Biochemist: The target is a BFN domain-containing protein from Chlamydiota: MQSELIQLNFDKIMQTRSYTVVILGTAEKRFAVYTDPQIGKTLQMFLTEAERLRPLTHDLIDKIFNGLDISVKQVVINDVQDTIYFARLFLEQNIGEMKHILEIDARPSDCLTLALMNNAPVYCTKEVLEKTIAVEE

The starting minibinder is: HRRRRRIERILDRFDDAFNDLVAATKGEDAPPLSEEERDRLIEEFAERVIPNPSPEFRRIVRENLEDMLAGKADPLKTFKDLREDVEEFLQ

Predicted starting complex, target first:
């Protein structure tokens, strides 16, 4: 059974020594995803289009995708347990005339990074949005 | 002057302890927490900020951290509220 999908926007990223806060949401509701500080630096670089001094792991992944004719279709944040979020990365690979869709469980931070790099939309399910704890300014 | 420096050192330990707690419990790789594990983390946090803490300080910490560790409150708001309560306690 398919859940209703709600498109999310990146609002901002806040960095601490021990973790990064990624604020995602809609005009009506925003929530926080807590992730590794190194991934947060990566996300911020892609959000601000900052020039990179050296290739990152996600650049390597993107090169592999391009070499195998894999495109990033979308990211869906599809579950939350005690404010810890889970995401699925949706990929499409073209092999000859056939298209193969892959749905891969991955950390939200990696999924968001790949989505930003590839200008892919990010969604959550309606159920996830309802379970989020709203964050204020 | 000595009192101000002591308070600053306690708040530095608070900031470090809180950041480590969020990283350990709310990150993408964080394990699920039992009620017993949440209780242990609350006591460890209090002791890290103030060694051999008073019952009043333990209560302040518990009242602010319980909901966060159970996934019922956001860490950003919890940090702000708890830090304010700790600052008041130290006055």
């Amino acid at each position: 059974m398919q859940s209703e999908l709600i498109q999310l926007n990146f609002d901002k990223i806040m960095q601490t020594r021990s973790y990064t806060v990624v604020i995602l949401g809609t005009a009506e509701k925003r929530f926080a995803v807590y992730t590794d500080p190194q991934i947060g630096k990566t996300l911020q670089m892609f959000l601000t289009e900052a020039e990179r001094l050296r290739p990152l792991t996600h650049d390597l992944i993107d090169k592999i995708f391009n070499g195998l004719d894999i495109s990033v279709k979308q990211v869906v944040i599809n579950d939350v347990q005690d404010t810890i979020y889970f995401a699925r990365l949706f990929l499409e690979q073209n092999i000859g005339e056939m298209k193969h869709i892959l749905e891969i469980d991955a950390r939200p931070s990696d999924c968001l990074t790949l989505a930003l790099m590839n200008n892919a939309p990010v969604y959550c399910t309606k159920e996830v949005l309802e379970k989020t704890i709203a964050v204020e300014e | 002057h000595r009192r101000r420096r002591r308070i600053e050192r306690i708040l530095d330990r608070f900031d470090d302890a809180f950041n480590d707690l969020v990283a350990a419990t709310k990150g993408e790789d964080a394990p699920p927490l039992s009620e017993e594990e949440r209780d242990r983390l609350i006591e460890e946090f209090a002791e890290r900020v103030i060694p051999n803490p008073s019952p009043e300080f333990r209560r302040i910490v518990r009242e602010n951290l319980e909901d966060m560790l159970a996934g019922k409150a956001d860490p950003l708001k919890t940090f702000k509220d708890l830090r304010e309560d700790v600052e008041e306690f130290l006055q």

Structural biologist: Every structure and effect on binding here is a computed best guess, not a measurement.

Biochemist: The first step combines D16W, E28I and K72L. Binder Asp16 forms a salt bridge with target Arg17, Glu28 hydrogen-bonds to target Thr35 and Ser109, and Lys72 grazes target Ile133. Is this favourable for binding?

Structural biologist: No, it is predicted to be strongly unfavourable, with no reliable placement of the binder. Losing polar partners may explain it, but no single mutation can be blamed.

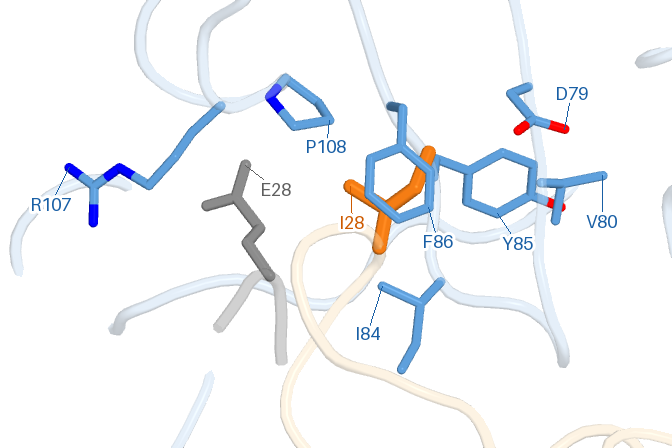
E28I overlaid on the earlier pose near target Tyr85, Arg107 and Pro108, with the old side chain gray, the new orange and target residues blue. Here and below, any dashes link polar atoms that lie close in one sampled model; the text follows the consensus of the predictions, so the two can differ.

Biochemist: Binder Gly27 only brushes target Tyr34 and Ile84. What is the impact of G27L?

Structural biologist: Very positive, in the prediction, so it becomes the baseline. Leucine rests against target Tyr34 and Thr35, and binder Glu28 gains a backbone hydrogen bond with Tyr34. The added side chain probably fills empty space and steadies the loop.

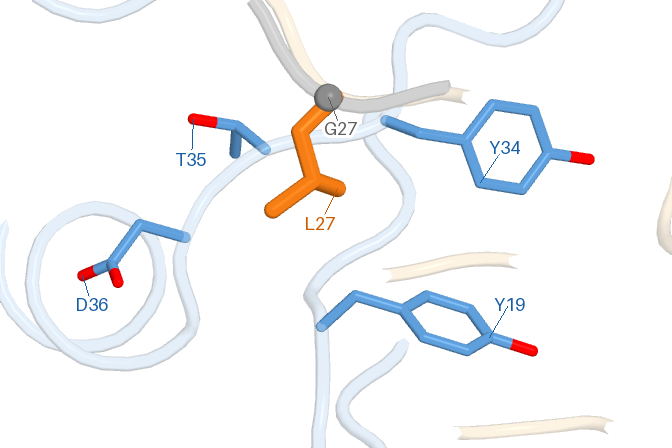
G27L beside target Tyr34 and Thr35.

Biochemist: Next are E28H, A73G and L76R. Binder Glu28 holds that network, Ala73 skims target Ile133, and Leu76 lies against target Met14 and Val21. How does the variant stack up?

Structural biologist: Far behind the baseline in the modelling, with no trustworthy pose. Arginine plausibly suits that greasy patch poorly, though Glu28 is lost too.

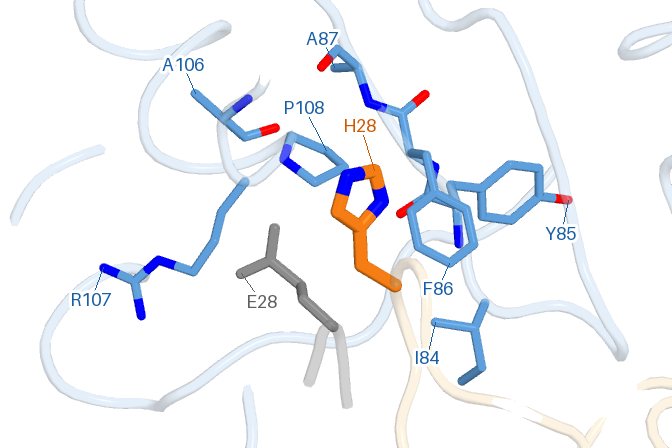
E28H overlaid on the earlier pose near target Tyr85, Arg107 and Pro108.

Biochemist: Binder Ala23 touches target Ser18, and Lys72 is at the edge of target Ile133. Are A23V and K72R favourable?

Structural biologist: They are predicted to be neutral, so the baseline stays. Both keep the same partners, suggesting that modest changes fit here.

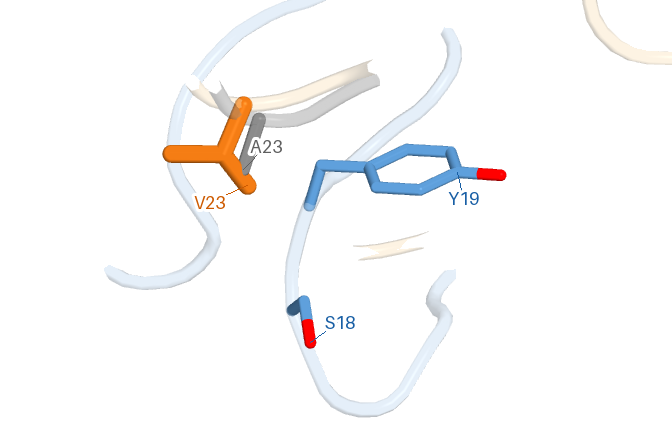
A23V beside target Ser18 and Tyr19.

Biochemist: What about L27V with E28H? Binder Leu27 covers target Tyr34 and Thr35, while Glu28 bonds to Thr35 and Ser109.

Structural biologist: The expected impact is strongly negative. Valine keeps leucine's partners, but histidine loses the hydrogen bonds and meets target Asp36 instead, making it the likelier cause.

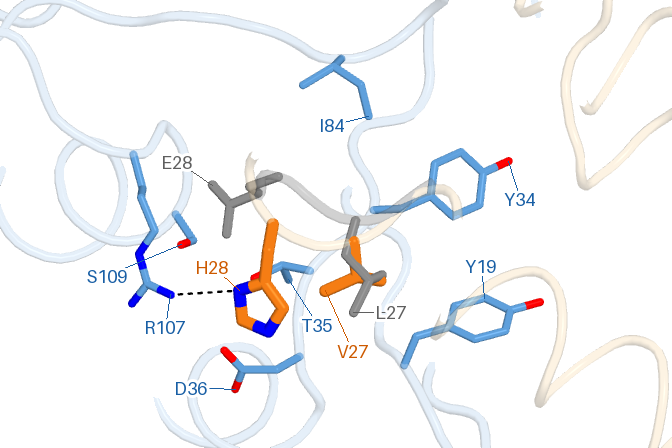
L27V and E28H near target Tyr34, Thr35, Asp36 and Ser109.

Biochemist: Binder Asn19 leans on target Tyr19 and hydrogen-bonds to it. How does N19D compare?

Structural biologist: Roughly level, as computed, and it is not kept. The similarly shaped aspartate retains the contact without the hydrogen bond, which apparently matters little.

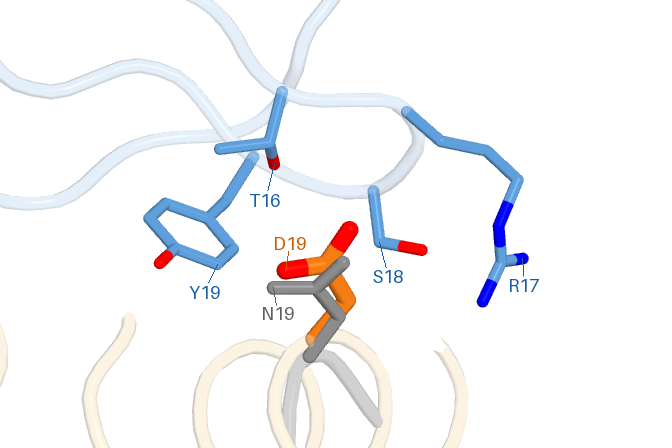
N19D near target Thr16, Arg17, Ser18 and Tyr19.

Biochemist: Binder Asp20 now hardly reaches target Ser18. Does D20E help?

Structural biologist: The prediction is neutral. The longer acid still only grazes Ser18, so nothing changes in the baseline.

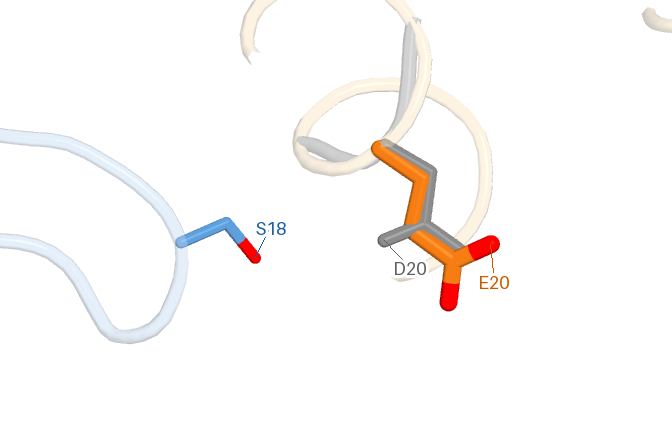
D20E beside target Ser18.

Biochemist: Binder Gly71 lightly touches target Asp82, Thr83 and Ile133. How would you describe the impact of G71K?

Structural biologist: Sharply negative, by prediction. Lysine presses against Asp82 and Thr83, but those added contacts do not explain the drop.

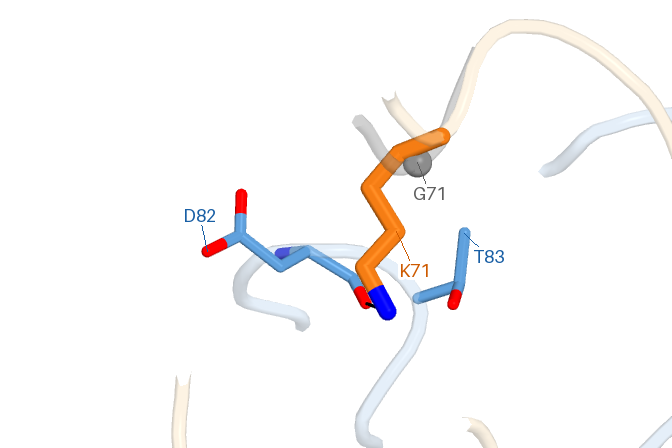
G71K beside target Asp82 and Thr83.

Biochemist: Take E28Y with D74E. Binder Glu28 has its network, and Asp74 hydrogen-bonds to target Tyr34 and touches Val135. Where does this stand?

Structural biologist: Far behind in predicted binding. Glu74 keeps its partners and adds target Ile133, while Tyr28 lies against target Phe86, Arg107 and Pro108 without hydrogen bonds. Aromatic bulk seems a poor substitute for them.

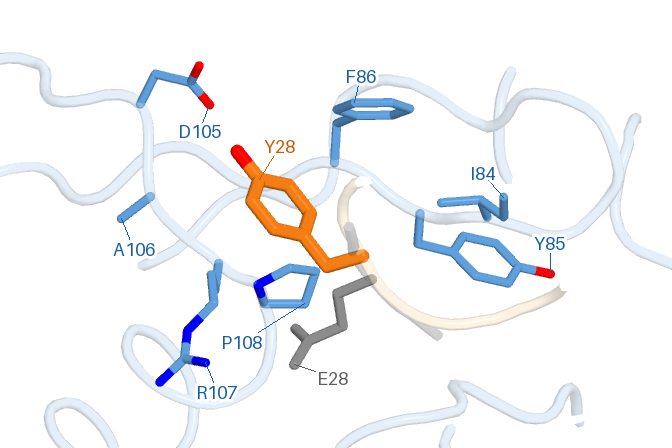
E28Y near target Phe86, Arg107 and Pro108.

Biochemist: Is N19D with L27N favourable? Binder Asn19 contacts target Tyr19, and Leu27 contacts target Tyr34 and Thr35.

Structural biologist: No, it is modelled as unfavourable. Asp19 stays against Tyr19, but Asn27 scarcely reaches the target. Since N19D alone is neutral, losing leucine's nonpolar contact probably accounts for this.

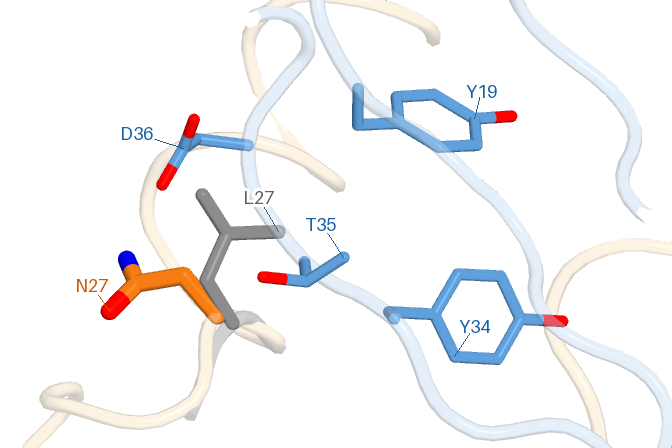
L27N near target Tyr34 and Thr35.

Biochemist: Binder Lys72 just brushes target Ile133. What does K72Q do?

Structural biologist: Its predicted impact is negligible, and the baseline stands. Glutamine is equally peripheral, so the charge seems dispensable.

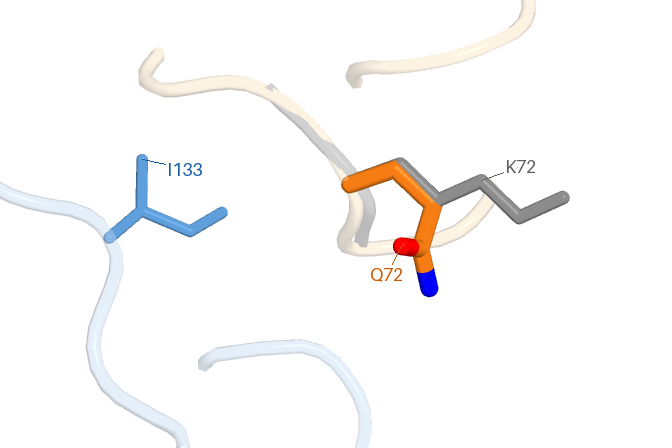
K72Q beside target Ile133.

Biochemist: Now K26R, L27K and E28D. Binder Lys26 skirts target Tyr34 and Asp82 through Ile84, while Leu27 and Glu28 grip Tyr34 and Thr35. How do they compare?

Structural biologist: They are computed to fall far behind. Arg26 meets target Tyr34 and Thr83, but Lys27 loses leucine's contacts. Asp28 forms a salt bridge with target Arg107, yet is perhaps too short for glutamate's hydrogen bonds.

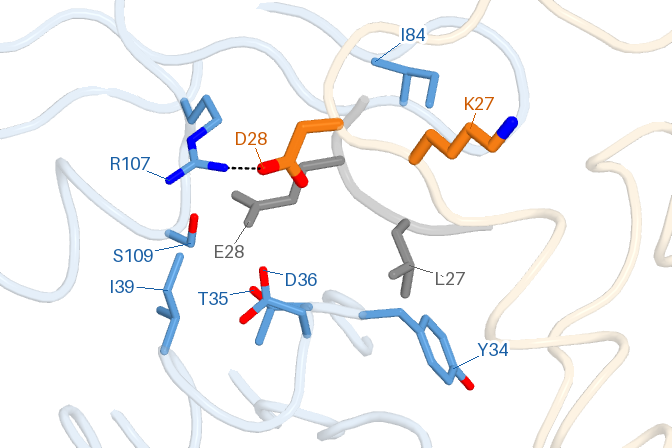
L27K and E28D near target Tyr34, Thr35, Arg107 and Ser109.

Biochemist: Are K26S and E28A favourable, given binder Lys26's faint contacts and Glu28's bonds to target Thr35 and Ser109?

Structural biologist: No, the prediction is very unfavourable. Ser26 remains marginal. Ala28 makes backbone bonds with target Tyr34 and Tyr85, but these probably cannot replace the carboxylate's.

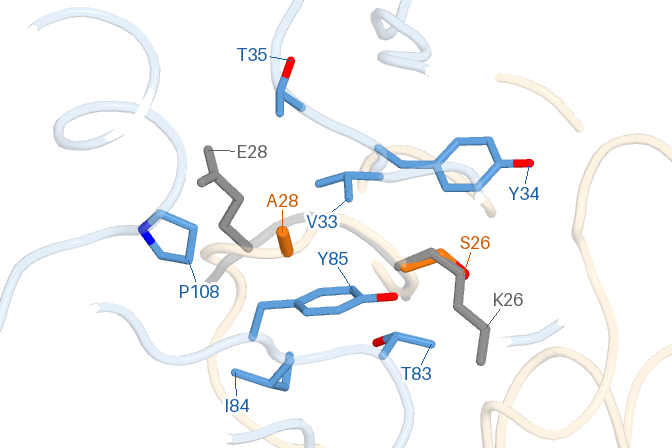
K26S and E28A near target Tyr34, Thr83 and Tyr85.

Biochemist: This step joins N19D, K26S and G71K. Binder Asn19 bonds to target Tyr19, while Lys26 and Gly71 both skim target Asp82 and Thr83. What is the impact?

Structural biologist: Positive, as modelled, and all three enter the baseline. Asp19 hydrogen-bonds to target Thr16 and Ser18, Lys71's backbone bonds to Thr83, and Ser26 barely participates. Alone, N19D is neutral and G71K harmful, so context matters. Perhaps shortening residue 26 makes room for Lys71.

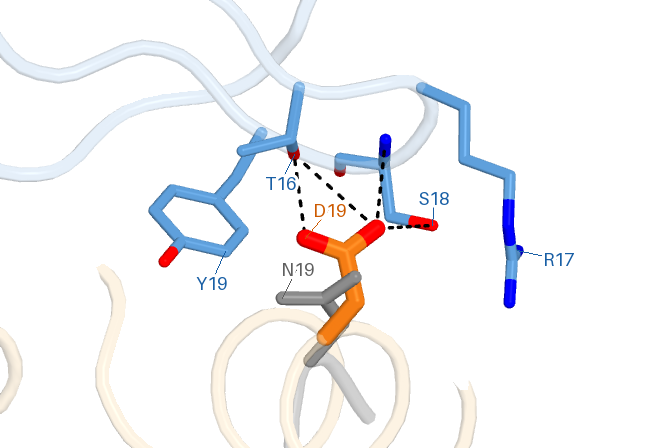
N19D near target Thr16, Ser18 and Tyr19.

Biochemist: Binder Asp20 now pairs with target Arg17 and Ser18, and Leu76 sits against target Met14, Val21 and Tyr34. How does D20N with L76M stack up?

Structural biologist: Ahead, in the prediction, and both are carried forward. Asn20 gives up the salt bridge and hydrogen bond, while Met76 keeps leucine's partners. Binder Arg48 no longer sits near the like-charged target Arg17. That relief or methionine's flexible fit may help, but neither is isolated.

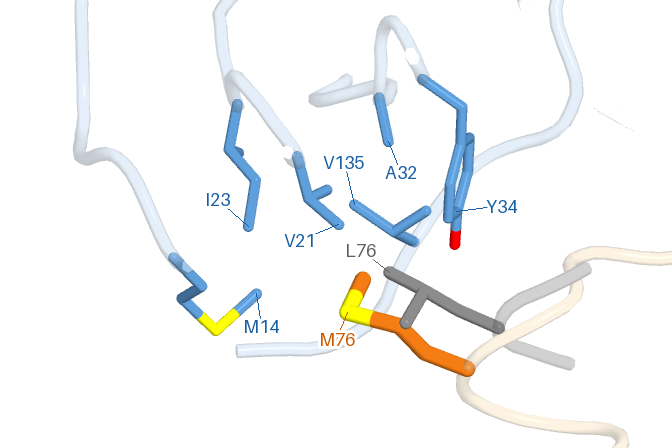
L76M among target Met14, Val21 and Tyr34.

Biochemist: Are D16I and A23Y favourable? Binder Asp16 bridges to target Arg17, and Ala23 touches target Ser18.

Structural biologist: No, predicted binding is much worse. Ile16 cannot form the salt bridge, Tyr23 stays against Ser18, and binder Leu27 loses target Tyr19. Lost charge or excess bulk could be responsible.

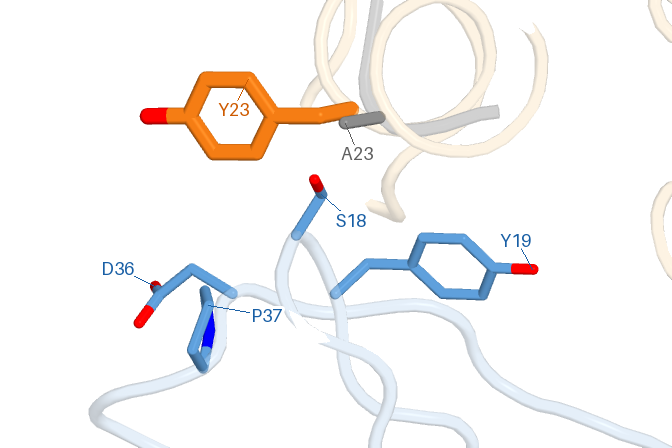
A23Y near target Ser18 and Tyr19.

Biochemist: Binder Leu27 nestles against target Tyr19, Tyr34 and Thr35. What is the impact of L27W?

Structural biologist: Heavily negative, as computed, with no dependable binding position. Tryptophan is probably too large for the space leucine fills.

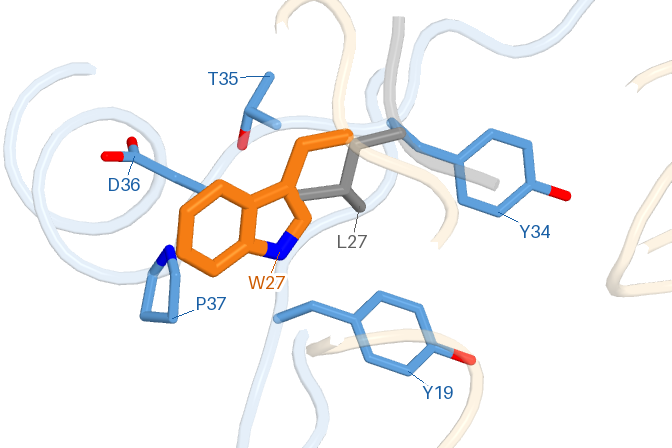
L27W near target Tyr19, Tyr34 and Thr35.

Biochemist: How do N20K, V22A and P75E compare? Binder Asn20 grazes target Arg17 and Ser18, Val22 touches target Tyr19, and Pro75 touches target Tyr34.

Structural biologist: Far behind, by prediction, and the pose is uncertain. Lysine might repel Arg17, and the others could weaken contact with the tyrosines, but their effects are inseparable.

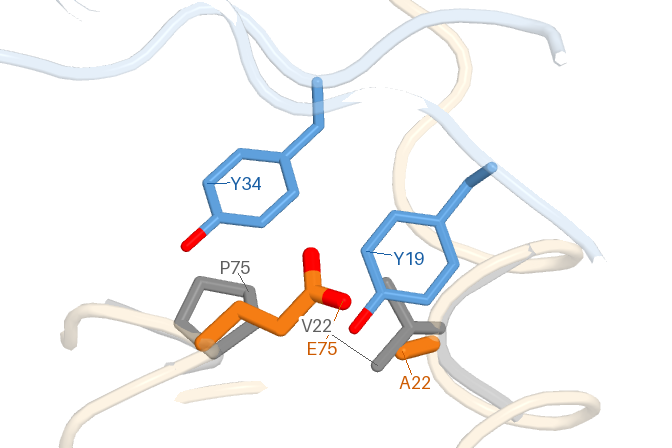
V22A and P75E overlaid on the earlier pose near target Tyr19 and Tyr34.

Biochemist: Binder Glu28 bonds to target Thr35 and Ser109 and now forms a salt bridge with Arg107. Is E28N favourable?

Structural biologist: No, it is expected to weaken binding. Asparagine keeps the backbone bond with target Tyr34 and reaches Tyr85's backbone, but loses those three partners. Glutamate's length and charge both appear useful.

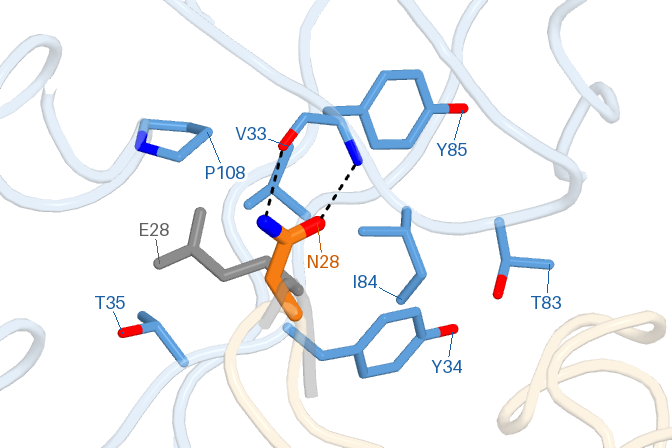
E28N near target Tyr34, Thr35 and Tyr85.

Biochemist: Which design is best overall?

Structural biologist: The one carrying N19D, D20N, K26S, G27L, G71K and L76M, predicted to bind far better than the start, with a confidently modelled interface: HRRRRRIERILDRFDDAFDNLVAATSLEDAPPLSEEERDRLIEEFAERVIPNPSPEFRRIVRENLEDMLAKKADPMKTFKDLREDVEEFLQ

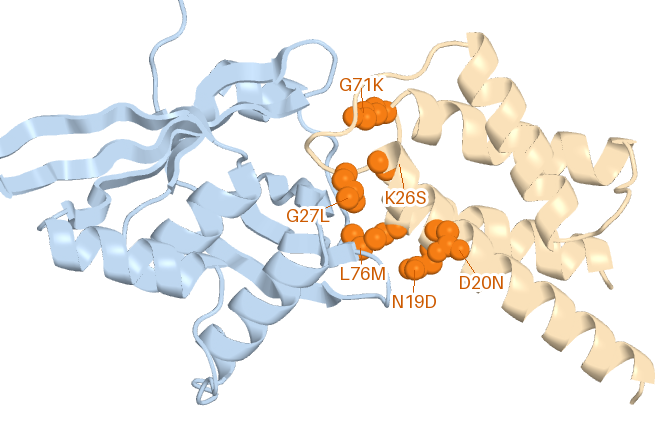
The final complex, with the target pale blue, the binder pale orange and side chains that differ from the start as orange spheres.

Biochemist: What does this target want from a binder?

Structural biologist: The predictions favour leucine at binder position 27, against target Tyr19, Tyr34 and Thr35, followed by glutamate at 28, reaching Thr35, Arg107 and Ser109. Binder Val22 and Pro75 add nonpolar contact with those tyrosines, Asp74 hydrogen-bonds to Tyr34, and methionine or leucine at 76 covers target Met14 and Val21. Acids at binder 16, 19 and 29 complement target Arg17 and Arg107, though several of these supporting positions are never varied alone. Binder position 72 tolerates different polar side chains.

The predictions argue against replacing Glu28, putting polar or oversized residues at 27, and introducing Lys71 without its accompanying mutations.